# Nanobody mutations against a DUF2283 protein

The surface covered by the binder was a group of β-strands and adjoining loops, with short helical stretches nearby, on a DUF2283 domain-containing protein from Gemmatimonadaceae. Acidic side chains lay among nonpolar ones across this face. The target sequence may represent just one domain of the protein.

Target: MKWTYDPSVDALMITLLPGKRSKRAEELRPGLICDFDAAGHPISIEILEASSHLPLKNLERLPLPGVMLTLLEASRRAGLDPATLRQQIHNKRLRATKRRREWWVDPSALQDYLDSRAPQGRRNGRKNSARRPVTY

Starting nanobody (VHH, 119 residues): QVQLVESGGGLVQPGGSLRLSCAASGFTLNDYSMYWVRQAPGKGPEWLSHMAKGSDFIKYTDSVKGRFTISRDNAKNTLYLQMNSLKPDDTAVYYCVALSYDDGPQRYWGQGTQVTVSS

All structures and changes in binding described here were predicted by computation, and none was measured. Residues are numbered sequentially along each chain, without an antibody numbering scheme. At each step a script mutated the best design so far. Initially that was the starting nanobody, which could not be placed reliably on the target.

## Step 1: K59Q

K59Q was predicted to bind worse than the starting design. It replaced a positive charge in CDR2 with a neutral amide. Neither version had a dependable pose, so no contact could explain the drop.

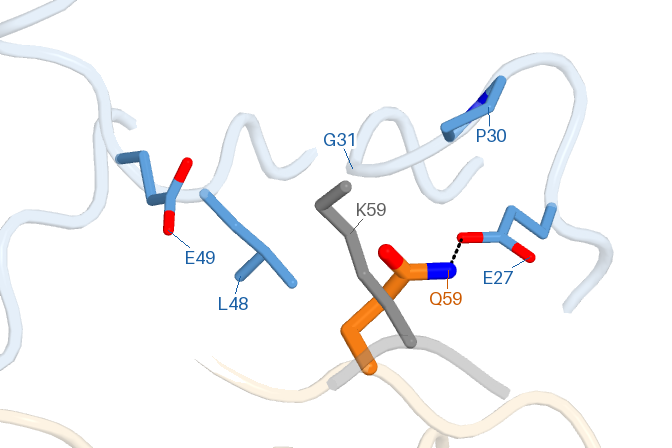
K59Q near target E27, L48 and E49, with the old side chain gray, the new one orange and target residues blue. Only one of the repeated predictions is pictured each time, with dashes for its possible hydrogen bonds; the description keeps to bonds found in a majority of the models.

## Step 2: K53W

With K53W, the nanobody scored below the start. A flexible CDR2 lysine became a bulky aromatic residue, but the binder's position stayed uncertain and the cause unknown.

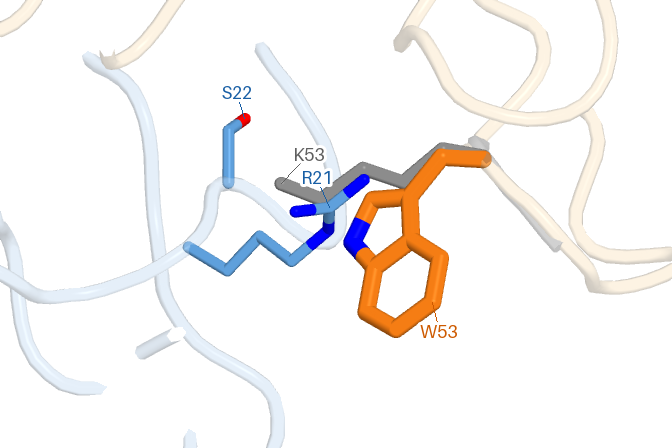
K53W near target R21 and S22, with the old binder laid onto the new pose.

## Step 3: L99M

L99M was predicted to bind more weakly. This CDR3 mutation kept the side chain nonpolar while making it unbranched and more flexible. Again there were no trustworthy contacts to compare.

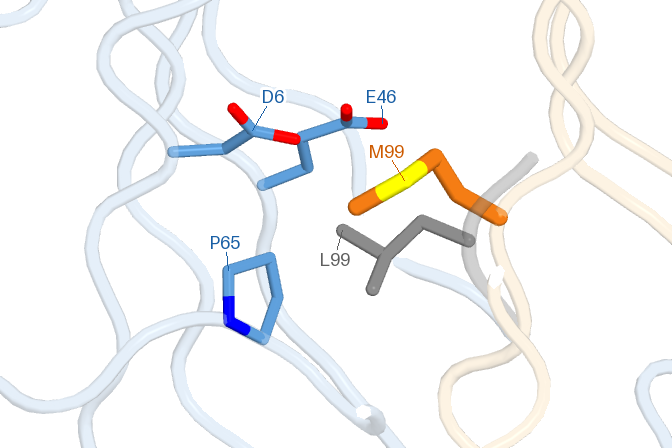
L99M with target D6, E46 and P65.

## Step 4: S33H+F57V+Y101R+D102Q

S33H+F57V+Y101R+D102Q scored about level with the start and was not kept. The variant did settle into a pose. Binder H33 in CDR1 hydrogen-bonded to target D35, and binder R101 in CDR3 formed a salt bridge with the same aspartate. Binder V57 lay against target E27, and binder Q102 against target R21. These pairings were chemically reasonable, yet brought no predicted gain.

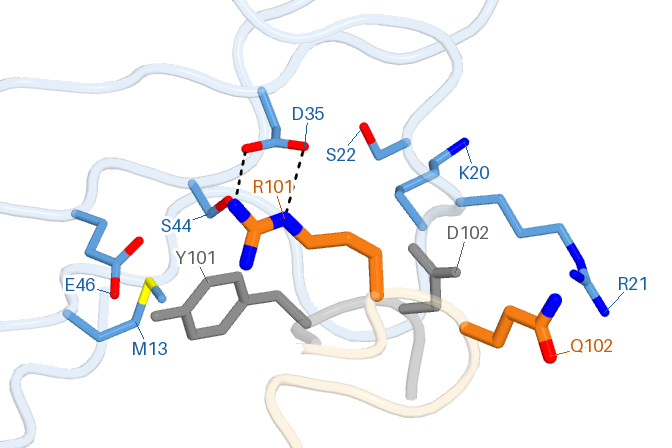
Y101R and D102Q among target M13, R21, D35 and E46.

## Step 5: R107K

R107K left predicted binding essentially unchanged, so the starting design stayed. The swap preserved a long, positively charged side chain in CDR3, and the pose remained unresolved.

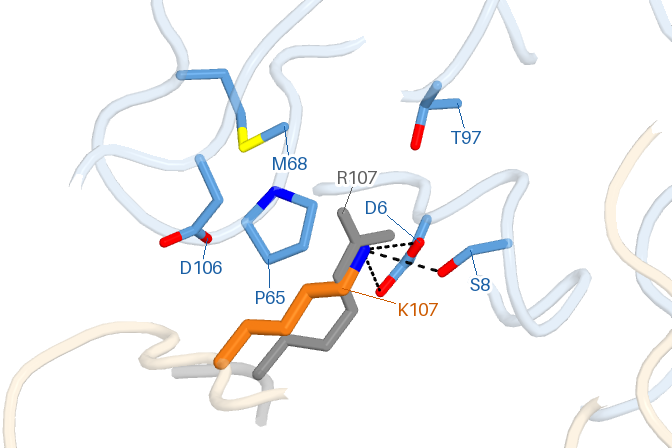
R107K with target D6, S8, P65 and D106.

## Step 6: Y35F+K53I+D102A+P105I

Y35F+K53I+D102A+P105I was predicted to bind worse. Together the mutations removed a CDR1 hydroxyl, a charge each from CDR2 and CDR3, and a CDR3 proline. The more hydrophobic loops found no clear placement, and no single mutation could be blamed.

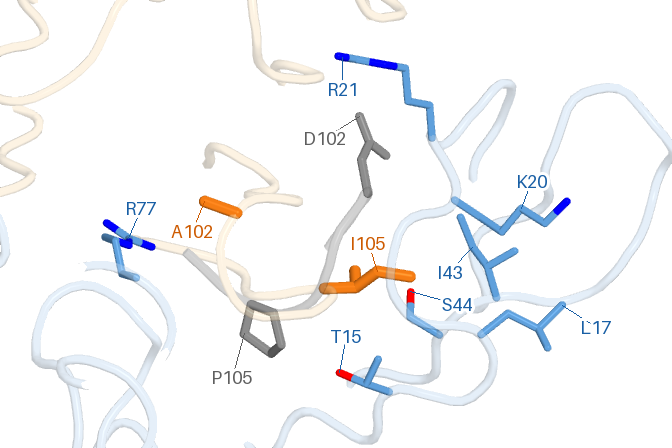
P105I and D102A near target T15, L17, R21 and S44.

## Step 7: S33Y+F57I+Q106Y

The combination S33Y+F57I+Q106Y scored below the start. It added tyrosines to CDR1 and CDR3 and exchanged a CDR2 ring for a branched aliphatic side chain. Without a reliable pose, the result had no structural explanation.

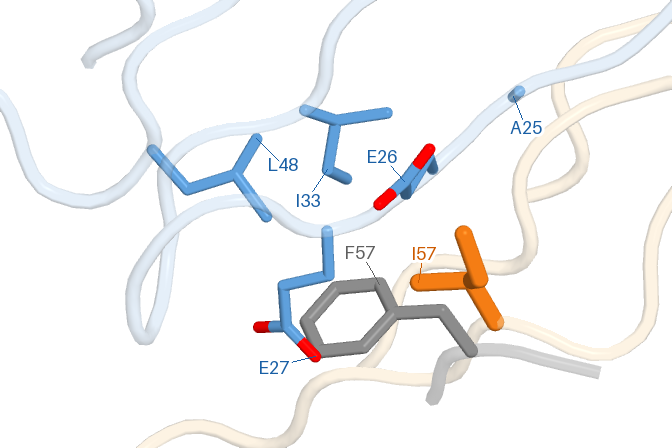
F57I with target A25, E26, E27 and I33.

## Step 8: A52M+K59F+R107K

Weaker binding was predicted for A52M+K59F+R107K. The binder's placement was still uncertain. R107K alone had made little difference, which pointed tentatively to the two hydrophobic substitutions in CDR2.

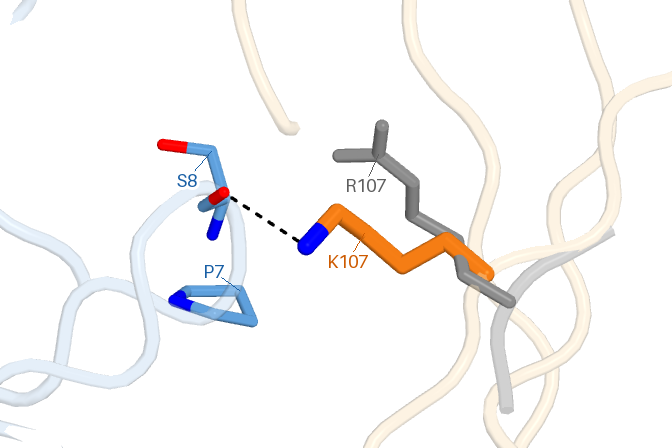
R107K near target P7 and S8, with the old binder laid onto the new pose.

## Step 9: Y35I+A52L+Y101R+D102S

Y35I+A52L+Y101R+D102S was predicted to bind about as well as the start and was set aside. It put aliphatic residues into CDR1 and CDR2 and made CDR3 more positive, without yielding a credible pose. As in step 4, a set containing Y101R gave no advantage.

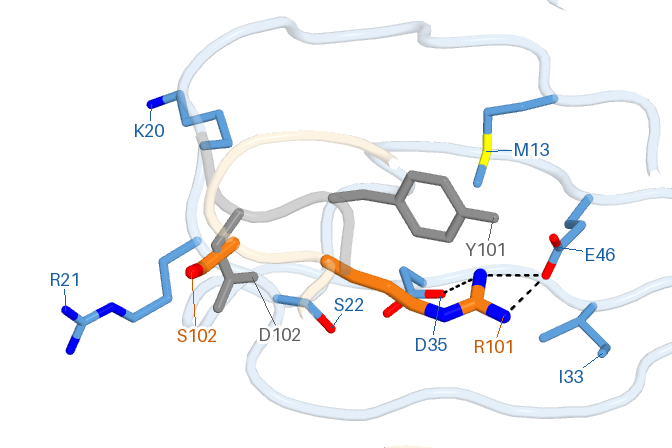
Y101R and D102S near target M13, R21, D35 and E46.

## Step 10: F57I+Y101W+P105Q+Q106Y

F57I+Y101W+P105Q+Q106Y was predicted to bind better and became the best design so far, with a defined pose. In CDR2, I57 rested against target A25, E26, E27 and I33. In CDR3, W101 covered target M13, S44, I45 and E46, a strand surface plausibly suited to a broad indole ring.

Binder Q105 lay against target K2 and T4, hydrogen-bonded to T4 and T15, and made a backbone-to-backbone hydrogen bond with target G66. Unlike proline, glutamine can donate hydrogen bonds from both backbone and side chain. Binder Y106 sat on target G66 and V67.

F57I and Q106Y had also appeared in the lower-scoring step 7, so the accompanying mutations evidently mattered. None of the four was tested alone.

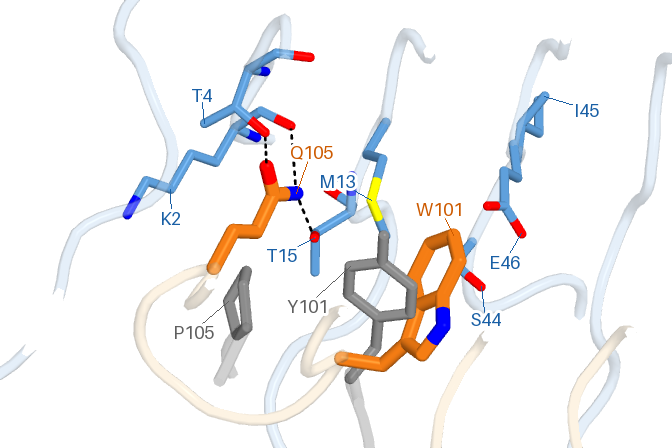
Y101W and P105Q with target K2, T4, M13, T15 and E46.

## Step 11: Y35I+A52V+D103Q+G104R

Y35I+A52V+D103Q+G104R scored below the step 10 design, and the pose became unreliable again. Binder Y35 had contacted target V9, A11 and L48 while hydrogen-bonding to E46, a bond that an isoleucine side chain cannot make. Binder A52 had fitted against target I33, where valine may have been too large. Binder D103 and G104 had only grazed the target, so the first two mutations were the likelier causes, though neither was isolated.

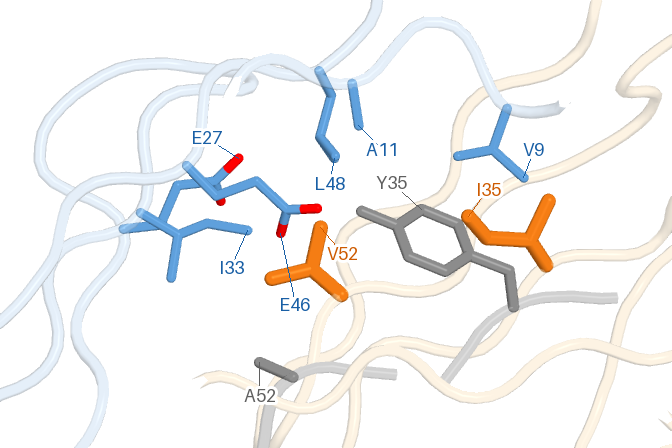
Y35I and A52V with target V9, A11, I33, E46 and L48.

## Step 12: R107N

R107N was predicted to bind much more tightly and was carried forward. Binder R107 had made a salt bridge with target D6 and a hydrogen bond to target S8. The asparagine instead hydrogen-bonded to the backbone of target P65 and to target D106, while its own backbone bonded to target S108.

The pose shifted as well. Binder L99 moved from target M13 to D6, binder W101 left target E46 and gained T4 and A11, and binder S33 lost its hydrogen bond to target E46. The short, neutral amide probably let CDR3 seat in a way that a long cation did not, consistent with lysine having changed little in step 5. Giving up a salt bridge here accompanied a large predicted gain.

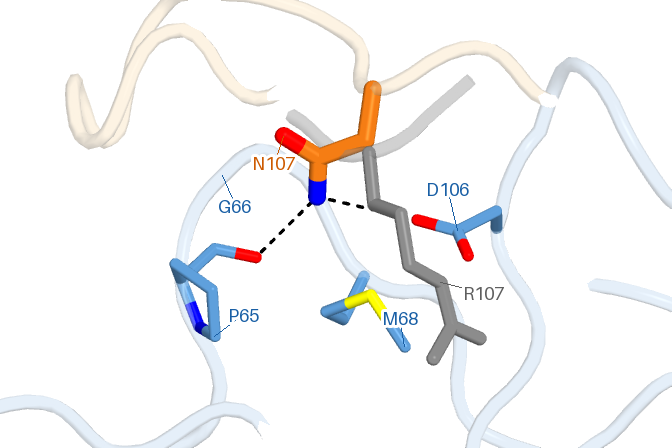
R107N with target P65, G66, M68 and D106, with the old binder laid onto the new pose.

## Step 13: H50G

With H50G, the nanobody was predicted to bind worse than the step 12 design. This CDR2 histidine had hydrogen-bonded to target E46 and lain against E46 and L48, whereas glycine only brushed L48. Binder K59 switched its salt bridge from target E27 to E49, and new hydrogen bonds linked binder S33 to target E46 and binder W47 to the target V9 backbone. These apparently did not make up for a ring that both filled space and paired with the glutamate.

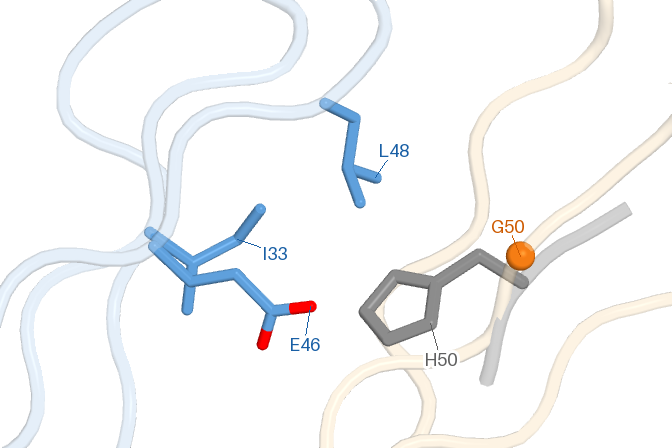
H50G with target I33, E46 and L48.

## Step 14: S33Y+I58T+G104R

S33Y+I58T+G104R scored above the step 12 design and replaced it as the best design so far. Binder S33 had scarcely reached target E46, but the longer tyrosine lay on target M13 and hydrogen-bonded to target D35. Position 58 in CDR2 made no persistent contact before or after. Binder G104 had skimmed target V67, and R104 only skimmed G19 and V67.

Elsewhere, binder V97, W101 and N107 gained packing against target V9, Y5 and D106, respectively, while binder D103 lost packing against target K2. The contacts suggested Y33 as the main contributor, although it was not isolated. S33Y and G104R had each been part of a lower-scoring set, so their value may have depended on the surrounding sequence.

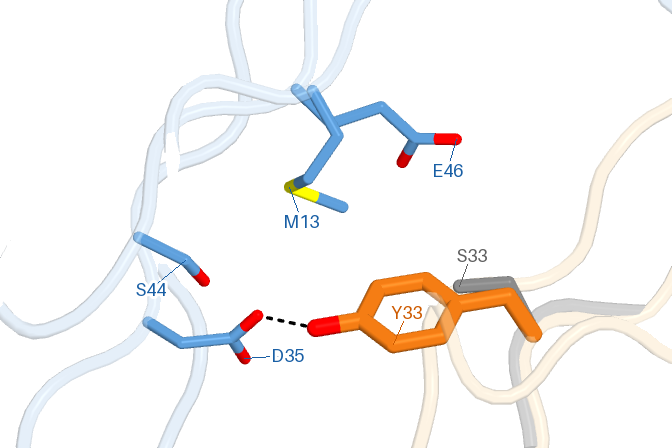
S33Y with target M13, D35, S44 and E46.

## Step 15: V97P+L99M+Y106M

Much weaker binding was predicted for V97P+L99M+Y106M, all in CDR3. Proline at 97 kept little of valine's contact with target V9. Binder M99 still met target D6 and also reached P65. Binder M106 stayed on target P107 but lacked the tyrosine's contact with target V67 and its hydrogen bond to target R77.

Binder W101 gained target V9, but binder I57 lost target I33 and binder N107 let go of target D106. The losses thus extended beyond the mutated positions and could not be assigned to one mutation.

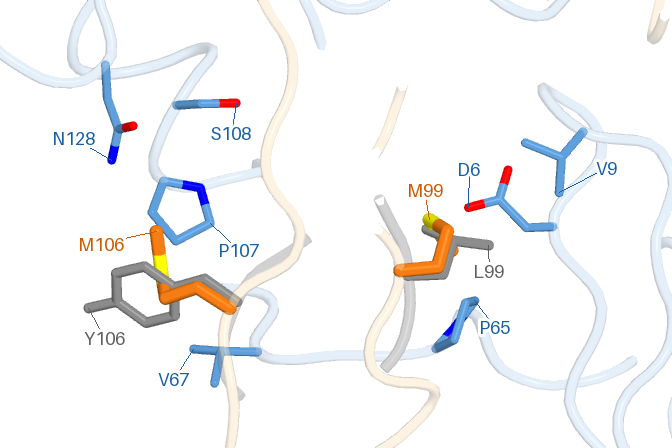
Y106M and L99M with target D6, P65, V67 and P107.

## Step 16: L99T

L99T scored far below the step 14 design. Binder L99 had rested against target D6, while the shorter, polar threonine touched target P65 instead. Framework residue P45 of the binder lost contact with target S8, and binder N107 lost its packing against target D106. Since both variants with methionine here had also scored lower, leucine's particular size and shape may have helped seat CDR3.

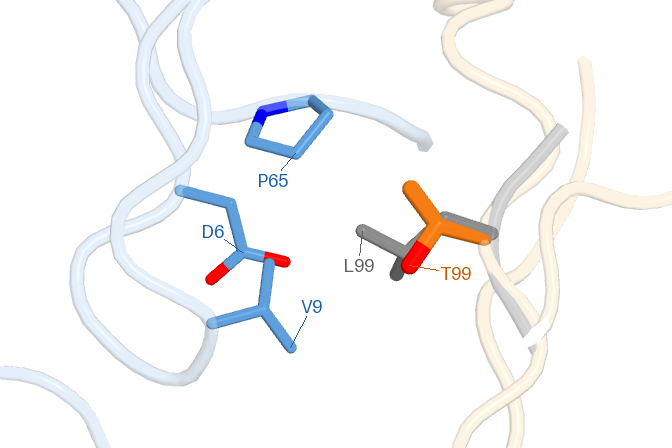
L99T with target D6, V9 and P65.

## Step 17: Y33I+S55D+I57V+Y106F

Y33I+S55D+I57V+Y106F was predicted to bind far worse, and the variant could no longer be placed with confidence. It removed the hydroxyls through which binder Y33 and Y106 had bonded to target D35 and R77. It also shortened binder I57, which had met target A25, E26 and I33. Binder S55 had lightly touched target A25, so aspartate there may have brought a negative charge close to target E26 and E27. Any of these changes could have contributed.

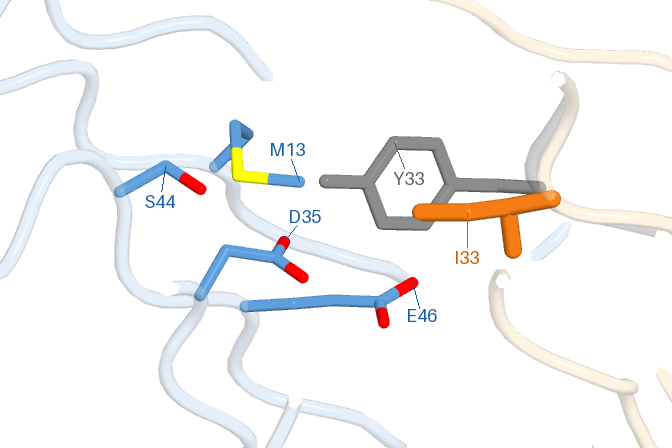
Y33I with target M13, D35, S44 and E46, with the variant laid onto the earlier design's pose.

## Step 18: I57F+S100N+W101Y+R104G

I57F+S100N+W101Y+R104G scored far below the best design so far. Binder W101 had spanned target T4, Y5, D6, A11, M13 and P65, of which tyrosine retained only M13 and P65. Binder F57 kept target A25 and I33 and traded E26 for E27. Position 100 made no lasting contact in either form, and position 104 remained marginal.

Binder Y33 and K53 gained hydrogen bonds to target S44 and S22, respectively, while binder N107 lost packing against target D106. The smaller ring at 101 was the most plausible cause of the drop, but it was not tested separately.

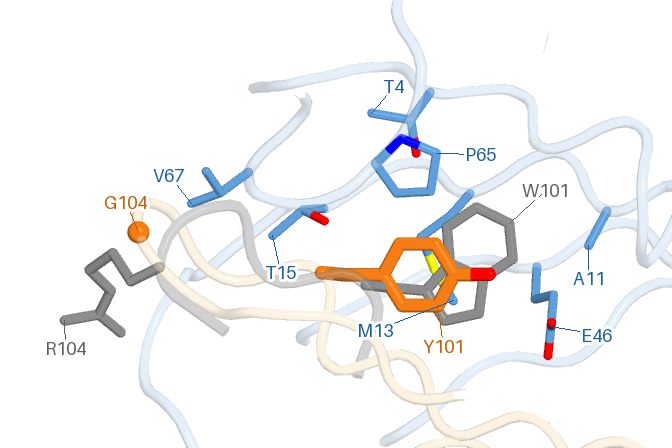
W101Y and R104G with target T4, A11, M13, P65 and V67.

## The resulting design

The best design overall came from step 14 and carried S33Y+F57I+I58T+Y101W+G104R+P105Q+Q106Y+R107N. It was predicted to bind far better than the start, with a confidently modelled interface.

Final sequence: QVQLVESGGGLVQPGGSLRLSCAASGFTLNDYYMYWVRQAPGKGPEWLSHMAKGSDITKYTDSVKGRFTISRDNAKNTLYLQMNSLKPDDTAVYYCVALSWDDRQYNYWGQGTQVTVSS

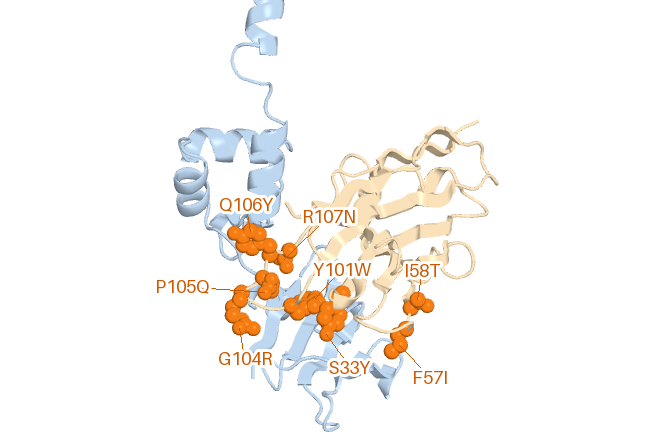
The whole final complex, with the target pale blue, the binder pale orange and side chains that differ from the start as orange spheres.

## What this target wants from a binder

The predictions favored a closely fitted CDR3. Single mutations supported a short amide at binder 107, bonding to target P65 and D106, and leucine at 99, against target D6. Grouped mutations also favored tryptophan at 101 across the target strands around T4, A11 and M13, and tyrosine at 106 reaching target V67, P107 and R77. Binder V97 covered target V9, and the backbone of binder Q105 paired with target V67.

In CDR1 and CDR2, the predictions favored rings that both pack and hydrogen-bond to acidic residues: binder Y33 to target D35, and binder Y35 and H50 to target E46. Of these, only H50 was tested alone. Binder A52 and I57 supplied nonpolar contact with target I33. Salt bridges joined binder D31, K59 and D103 to target R21, E27 and K2, respectively, while the binder's framework residues P45, W47 and W109 helped cover target S8 and V9.

The predictions argued against a long cation at binder 107, threonine or methionine at 99, and glycine at 50. Less directly, they disfavored shrinking W101 or removing the hydrogen-bonding tyrosines at 33, 35 and 106.